User: The target is a putative tail fiber assembly protein: MEIITAKNVIAYTNQPDALDMEVAFDHLPGQFVTFTARKDDSAEHGRELYVRAMFGEFGEIRTQAQPEYLPSEAEQQRKLDALQAEATLHIAPLQDAKELKLATPQELDKLEALQRYRIALMRLPQSEGWPSSVTWPEMPQ
The starting minibinder is: SREELEREYRNVKAMMRMTKERYFRKLRRMREEGASEEELERLEEINLDQALALFARMIELEALLA

The two are predicted to dock like this:
Amino acid sequence: MEIITAKNVIAYTNQPDALDMEVAFDHLPGQFVTFTARKDDSAEHGRELYVRAMFGEFGEIRTQAQPEYLPSEAEQQRKLDALQAEATLHIAPLQDAKELKLATPQELDKLEALQRYRIALMRLPQSEGWPSSVTWPEMPQ
Amino acid sequence: SREELEREYRNVKAMMRMTKERYFRKLRRMREEGASEEELERLEEINLDQALALFARMIELEALLA
């Protein structure tokens, strides 16, 4: 297949190595099809389109904000579960140290911070923004 | 400041134009001299890397100035 031309080249913010465009190929006369060309595209014609577009052959490259991605509840639940497991791993030895009366004041402070963090995580599924717009708390250091 | 970002944006756009012009001049010369396909691909790779770096900064500046 041969590239005849392209038009309407778009780059999304933070993805300069990929360009969306409309391409006319010789095996599809009279049609423009949507195509994503990448700098390191596996297909030779994808790399060719990227280079030609980047050097201005298909007109000015328009920049757009990436369309809003709304993560699924399953994706957000997996992230939540991972963060809760990580916090639990850090809490366990600090809790042991506290129970054995071996914890330093700094260890007790960190334990409390991690416990508060894990509680905040537990409450995220009940928050107003769940699952689409979640404010993730920062894990205490 | 916004004035500094606008100046940088204009400079990056000018550098993009110059990179494109240098690439096409050198490409034309190398083809006239009978350069191999491998040599032409190397020229393209080098200039694309430069253009991509400038383009990345340009779209970052567009977002900051929006």
How does it sit on the target?

Expert: Helix 1 rests K20, Y23 and F24 against target F55. On helix 2, binder E44, L48 and A51 cover the target's helical patch of Y50, V51, M54 and F55, while binder D49 forms a salt bridge with target K39. Further along, binder L52, F55, A56 and I59 gather around target P16, and binder E62 hydrogen-bonds to target T63. All structures and binding effects here, however plausible, are computed rather than measured.

User: Will L to R at position 52, A to F at 56 and A to V at 63 let the binder engage the target more strongly?

Expert: Yes, more strongly in the prediction, so all three are kept. Binder R52 gives up target P16 and hydrogen-bonds to target Y50, despite the like charge of target K39 nearby. The larger F56 and V63 reach target loop residues D17 and T13, respectively. No mutation can be credited alone.

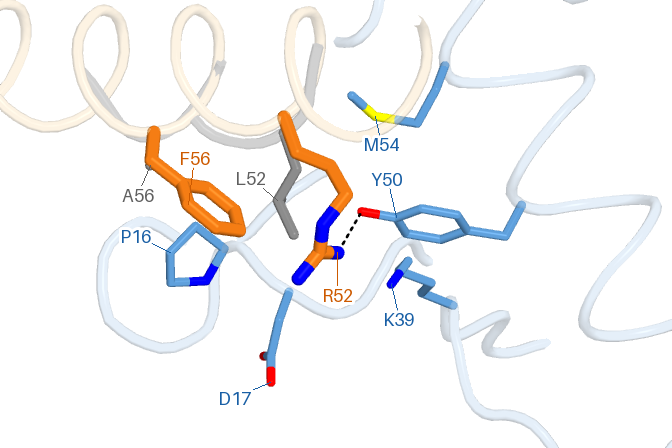
L to R at 52 and A to F at 56, with old side chains gray, new ones orange, and target P16, D17, K39 and Y50 blue. Dashes in these pictures mark polar contacts in a single prediction; the description keeps to bonds found in a majority of the models.

User: Would a variant with E to G at position 44, R to T at 52 and V to T at 63 bind less well than the best design so far?

Expert: Yes, less well, as modelled. Binder G44 only grazes target V51, T52 loses the hydrogen bond to target Y50, and binder T63 lets go of target T13. The binder shifts, perhaps because helix 2 loses support along its length.

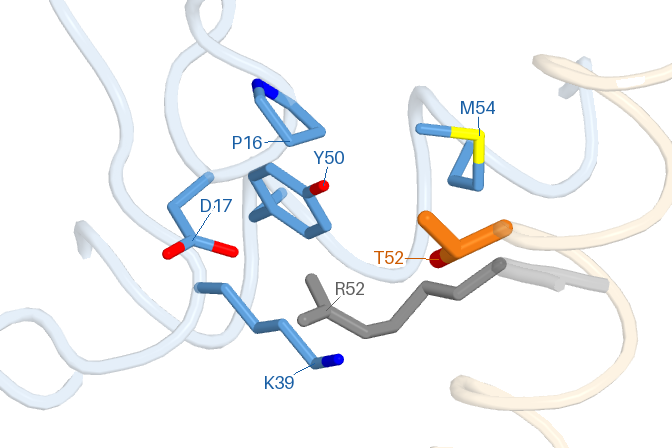
R to T at 52, near target K39 and Y50.

User: Do Y to N at position 23, N to W at 47 and I to R at 59 weaken or strengthen binding?

Expert: They greatly weaken predicted binding, leaving no reliable placement. Binder Y23 and N47 normally flank target F55, and I59 lies against target T13, P16 and T63. Lost aromatic contact, added bulk or a buried charge could each be responsible.

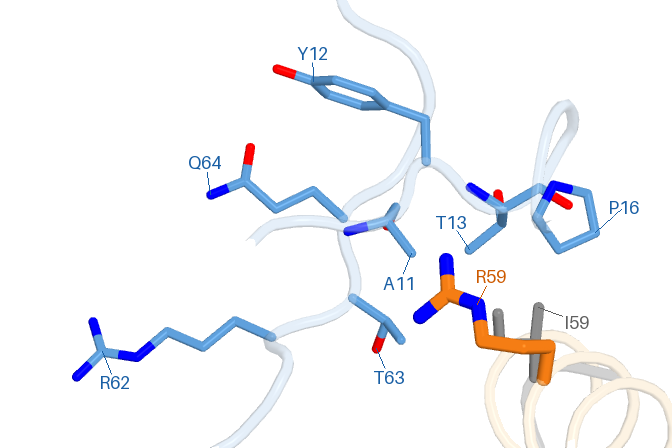
I to R at 59, overlaid on the earlier pose near target T13, P16 and T63.

User: Is L to A at position 48, with D to N at 49 and F to H at 56, an improvement or a regression?

Expert: A large predicted regression, with no convincing complex. The mutations shorten the leucine touching target K39, V51, M54 and F55, neutralize the partner of target K39, and put a more polar ring by target P16. Any might contribute.

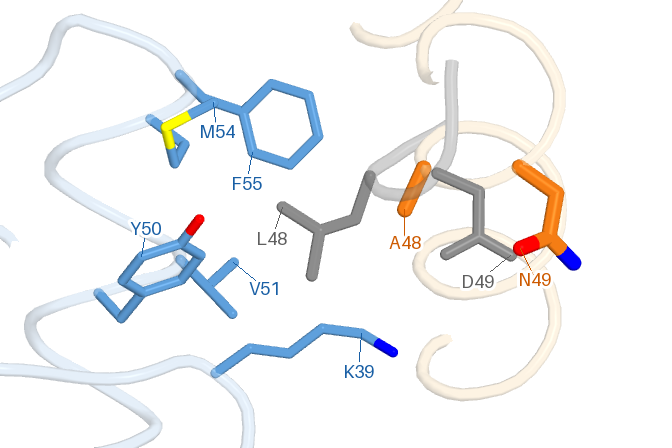
L to A at 48 and D to N at 49, overlaid on the earlier pose near target K39 and M54.

User: Briefly: K to Q at position 20 and binding?

Expert: It improves predicted binding and is carried forward. Like lysine, glutamine lies against target F55, but it also hydrogen-bonds to the backbone of target M54, which probably anchors helix 1 better.

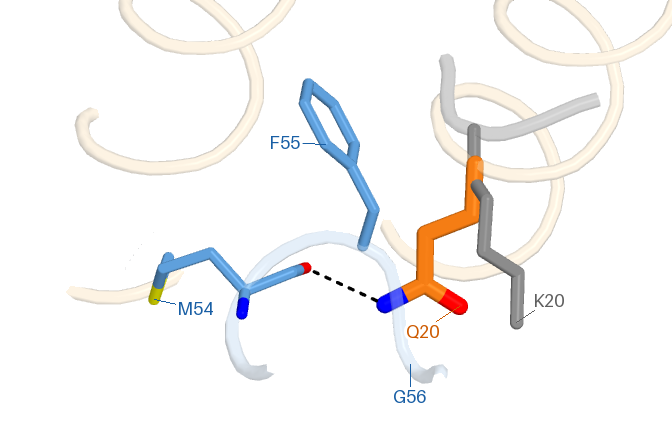
K to Q at 20, beside target M54 and F55.

User: Gain, loss or no change from A to V at position 51?

Expert: A predicted gain, also kept. Alanine hardly reaches target M54, whereas valine nestles against target M54 and F55. Its branched, nonpolar side chain appears to fill spare room beside these hydrophobic residues.

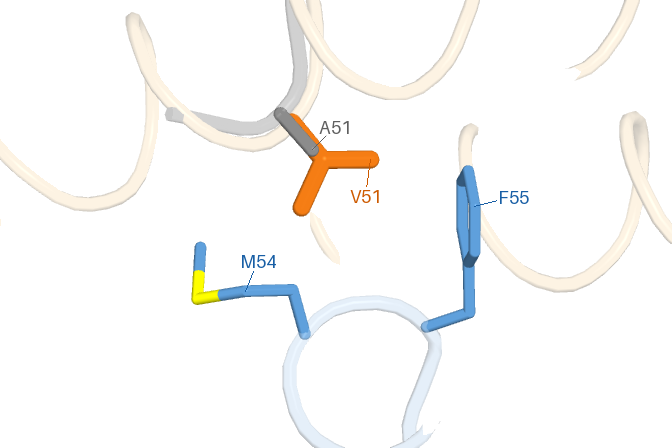
A to V at 51, beside target M54 and F55.

User: Will F to W at position 55 let the binder hold the target more strongly?

Expert: No, far less strongly by prediction, and its placement becomes uncertain. Binder F55 sits among target A11, M54, I61 and T63, a mostly nonpolar pocket that may be too tight for tryptophan's double ring.

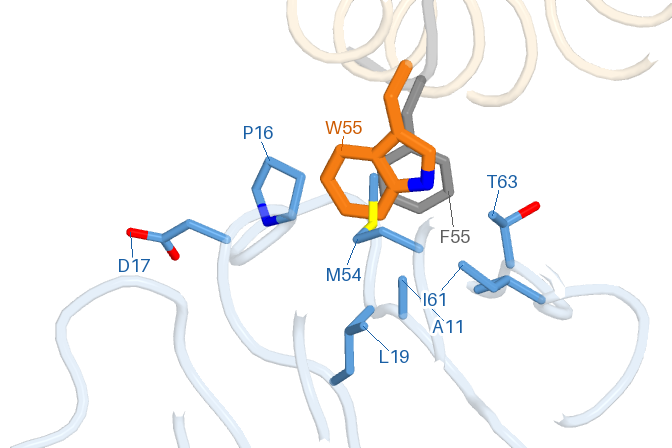
F to W at 55, overlaid on the earlier pose among target A11, M54 and I61.

User: Would L to P at position 48, V to W at 51 and F to N at 55 make it bind less well?

Expert: Yes, much less well, with no dependable bound structure predicted. All three original residues touch target M54. Proline may distort helix 2, tryptophan may crowd the interface, and asparagine is probably too small and polar for the pocket.

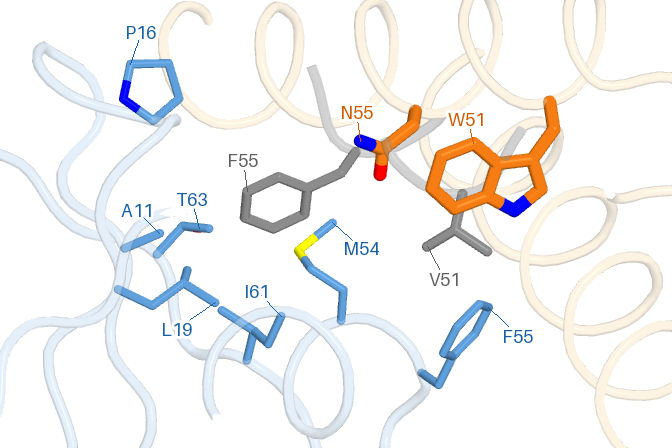
F to N at 55 and V to W at 51, overlaid on the earlier pose near target M54, F55 and I61.

User: Do F to H at position 24, E to K at 44 and F to A at 56 weaken or strengthen binding?

Expert: They sharply weaken modelled binding. Binder H24 finds a hydrogen bond to the backbone of target F55, but K44 loses target V51, A56 loses target P16 and D17, and the binder moves. Those losses seem to outweigh the new bond.

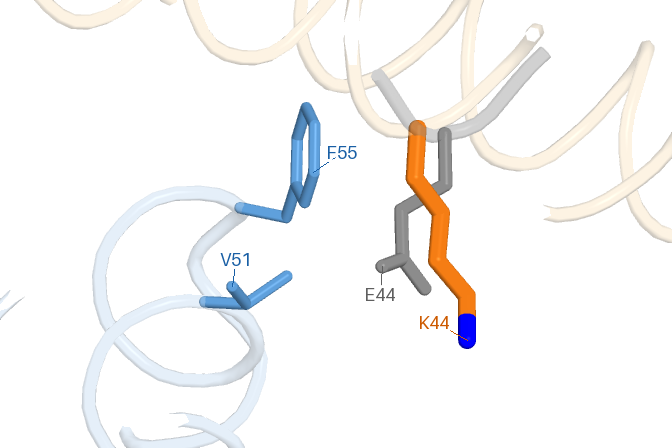
E to K at 44, near target V51 and F55.

User: Improvement or regression with F to K at position 24, E to M at 44 and I to Y at 59?

Expert: A large computed regression. Binder M44 retains target V51 and F55, and Y59 adds hydrogen bonds to the backbone of target Y12 and T13. However, binder K24 and L48 no longer sit closely against target F55, and uncovering that ring may be part of the cost.

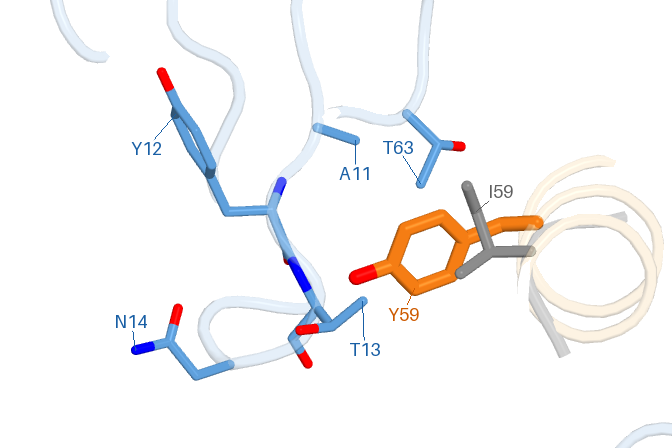
I to Y at 59, with the old binder overlaid on the new pose near target Y12 and T13.

User: Briefly: E to N at position 62 and binding?

Expert: Essentially no predicted effect, so binder E62 stays. Asparagine loses some packing against target T63 but keeps the hydrogen bond, suggesting that a negative charge is dispensable here.

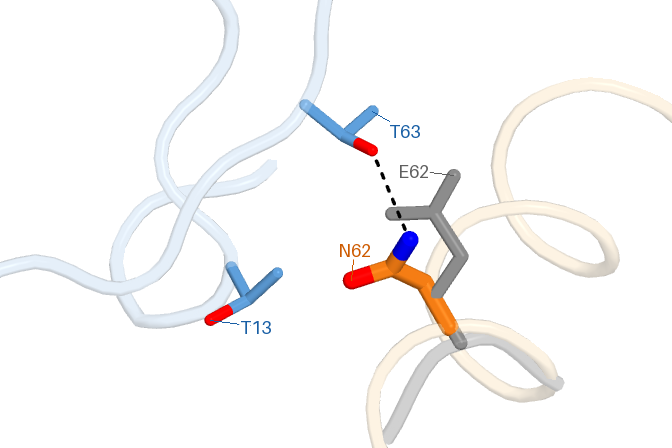
E to N at 62, near target T13 and T63.

User: Gain, loss or no change from K to N at position 13, N to Y at 47 and R to E at 52?

Expert: A predicted loss. Binder E52 gains a salt bridge with target K39, and Y47 still meets target F55. But binder N13 forfeits lysine's salt bridge to target E60, and binder F55 slips off target T63, which together may outweigh the new pairing.

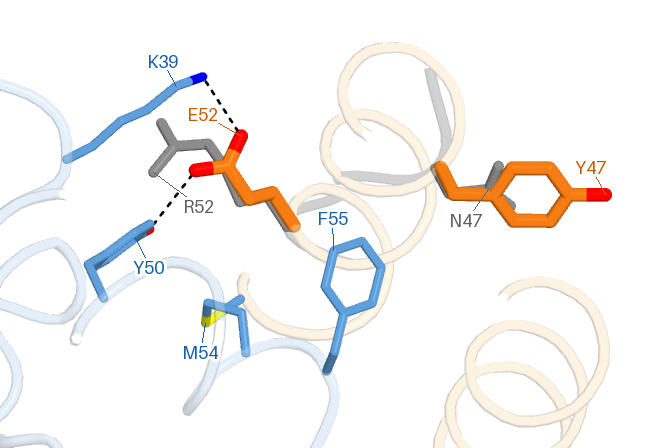
R to E at 52 and N to Y at 47, near target K39, Y50 and F55.

User: Will E to N at position 44 let the binder engage more strongly?

Expert: No, it is expected to bind far less strongly. Glutamate lies across target V51 and F55, while asparagine merely brushes the latter. Lost packing or lost charge may matter, though the contacts don't fully explain so large a drop.

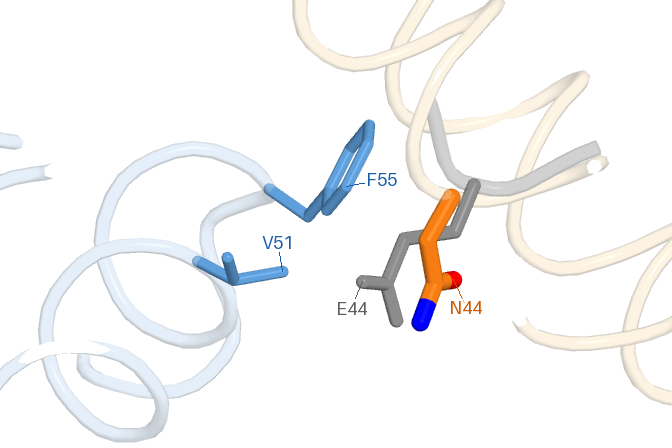
E to N at 44, near target V51 and F55.

User: Would the variant with F to W at position 24 bind less well than the best design so far?

Expert: No, about as well in the prediction, so binder F24 stays. Tryptophan remains against target F55 and adds a hydrogen bond to its backbone. There seems to be room for the larger ring, but no net benefit.

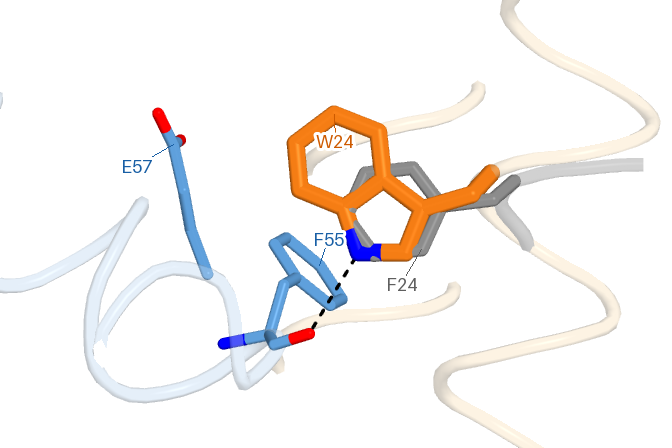
F to W at 24, near target F55 and E57.

User: Do E to M at position 44, R to E at 52 and F to T at 56 weaken or strengthen binding?

Expert: They weaken predicted binding severely. Binder M44 preserves its contacts, and E52 pairs with target K39 but abandons target Y50 and M54. Binder T56 makes no lasting contact, so uncovering target P16 and D17 may add to the damage.

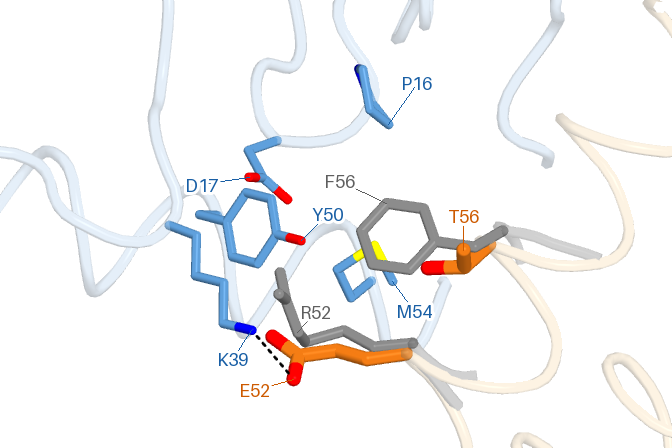
R to E at 52 and F to T at 56, near target P16, D17, K39 and Y50.

User: Is Q to M at position 20, with F to Y at 24 and N to L at 47, an improvement or a regression?

Expert: A modelled regression. All three still touch target F55, but methionine cannot reproduce glutamine's hydrogen bond to the backbone of target M54. That is a plausible cause, given glutamine's earlier benefit on its own.

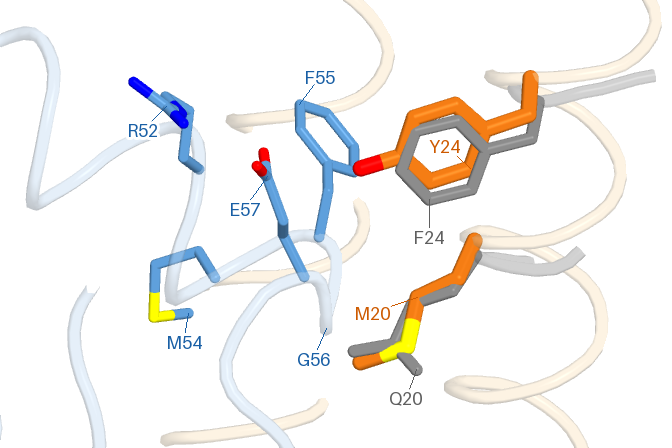
Q to M at 20 and F to Y at 24, near target M54, F55 and G56.

User: Briefly: what do E to D at position 44, F to K at 56 and E to W at 62 do to binding?

Expert: No appreciable effect is predicted, and none is kept. Binder D44 holds target V51 and F55, K56 stays on target P16 and forms a salt bridge with target D17, and W62 trades a hydrogen bond for contact with target T13, Q64 and A65. Losses elsewhere, at target M54 and T63, may offset the gains.

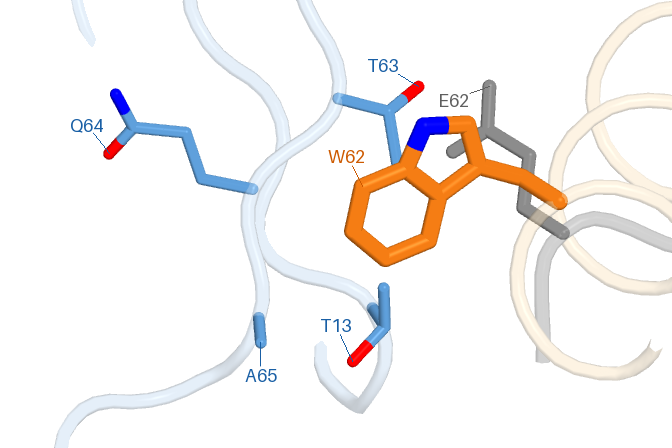
E to W at 62, near target T13, T63, Q64 and A65.

User: Gain, loss or no change from E to K at position 62?

Expert: A large predicted loss, with no trustworthy placement. Glutamate hydrogen-bonds to target T63, but variants with asparagine or tryptophan hold up, so the positive charge is a likelier problem than losing that bond.

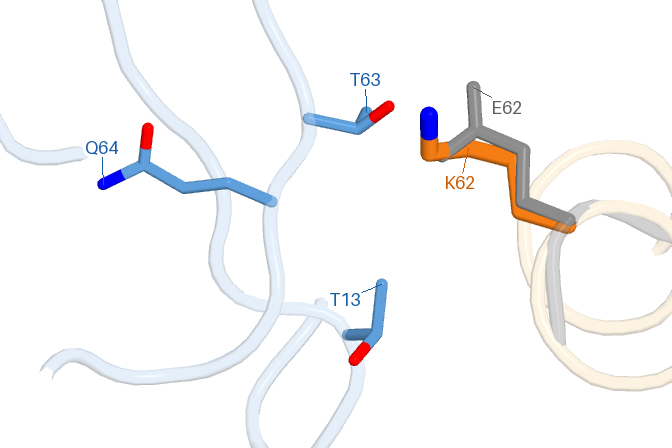
E to K at 62, overlaid on the earlier pose near target T13 and T63.

User: Will F to H at position 24, N to S at 47 and I to V at 59 let the binder engage more strongly?

Expert: Yes, more strongly as computed, and all three are kept. Binder H24 hydrogen-bonds to the backbone of target F55, S47 still touches that residue, and V59 keeps target T13 and P16 while releasing T63. Binder L48 now reaches target K39, and binder F55 reaches target P16. The smaller side chains may jointly allow a closer fit.

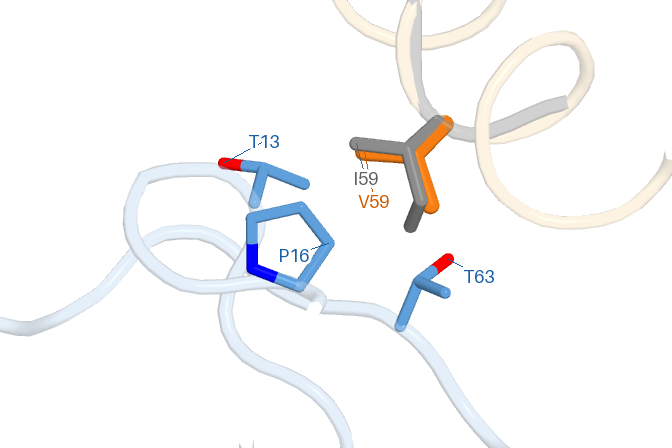
I to V at 59, near target T13, P16 and T63.

User: Which design is best overall?

Expert: That last variant, predicted to bind far better than the start: SREELEREYRNVKAMMRMTQERYHRKLRRMREEGASEEELERLEEISLDQVRALFFRMVELEVLLA

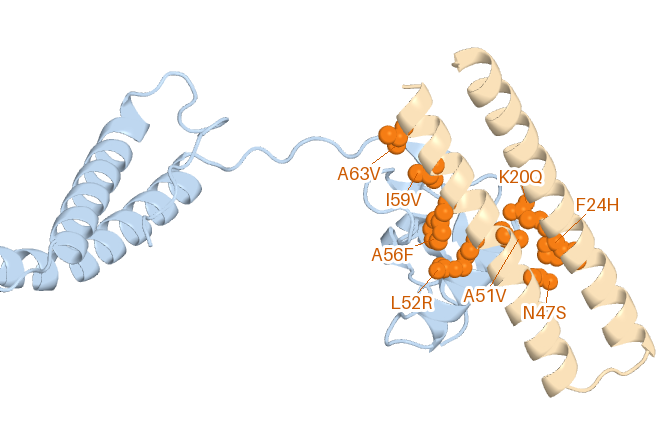
The final complex, with the target pale blue, the binder pale orange and side chains that differ from the start as orange spheres.

User: What does this target want from a binder?

Expert: The predictions favor enclosing target M54 and F55 with binder Y23, L48 and V51, while binder Q20 and H24 hydrogen-bond to the backbone there. Glutamine at 20 and valine at 51 each help alone; binder H24, S47 and V59 are supported only as a group. Position 44 appears to prefer an acidic side chain lying against target V51 and F55.

Along the rest of helix 2, they favor arginine at 52, which finally bonds to target Y50 and D17, and phenylalanine at 55 in the pocket by target A11 and I61. Position 56 does best with a side chain long enough to reach target P16 and D17. Compact nonpolar residues at 59 and 63 suit target T13, and glutamate or asparagine at 62 suits target T63.

They argue against asparagine at 44, tryptophan at 55 and lysine at 62. Less certainly, since these come in combinations, they disfavor alanine or proline at 48, glutamate at 52, small residues at 56 and bulky ones at 59. A new hydrogen bond or salt bridge is no guarantee of better predicted binding when the surrounding packing is lost.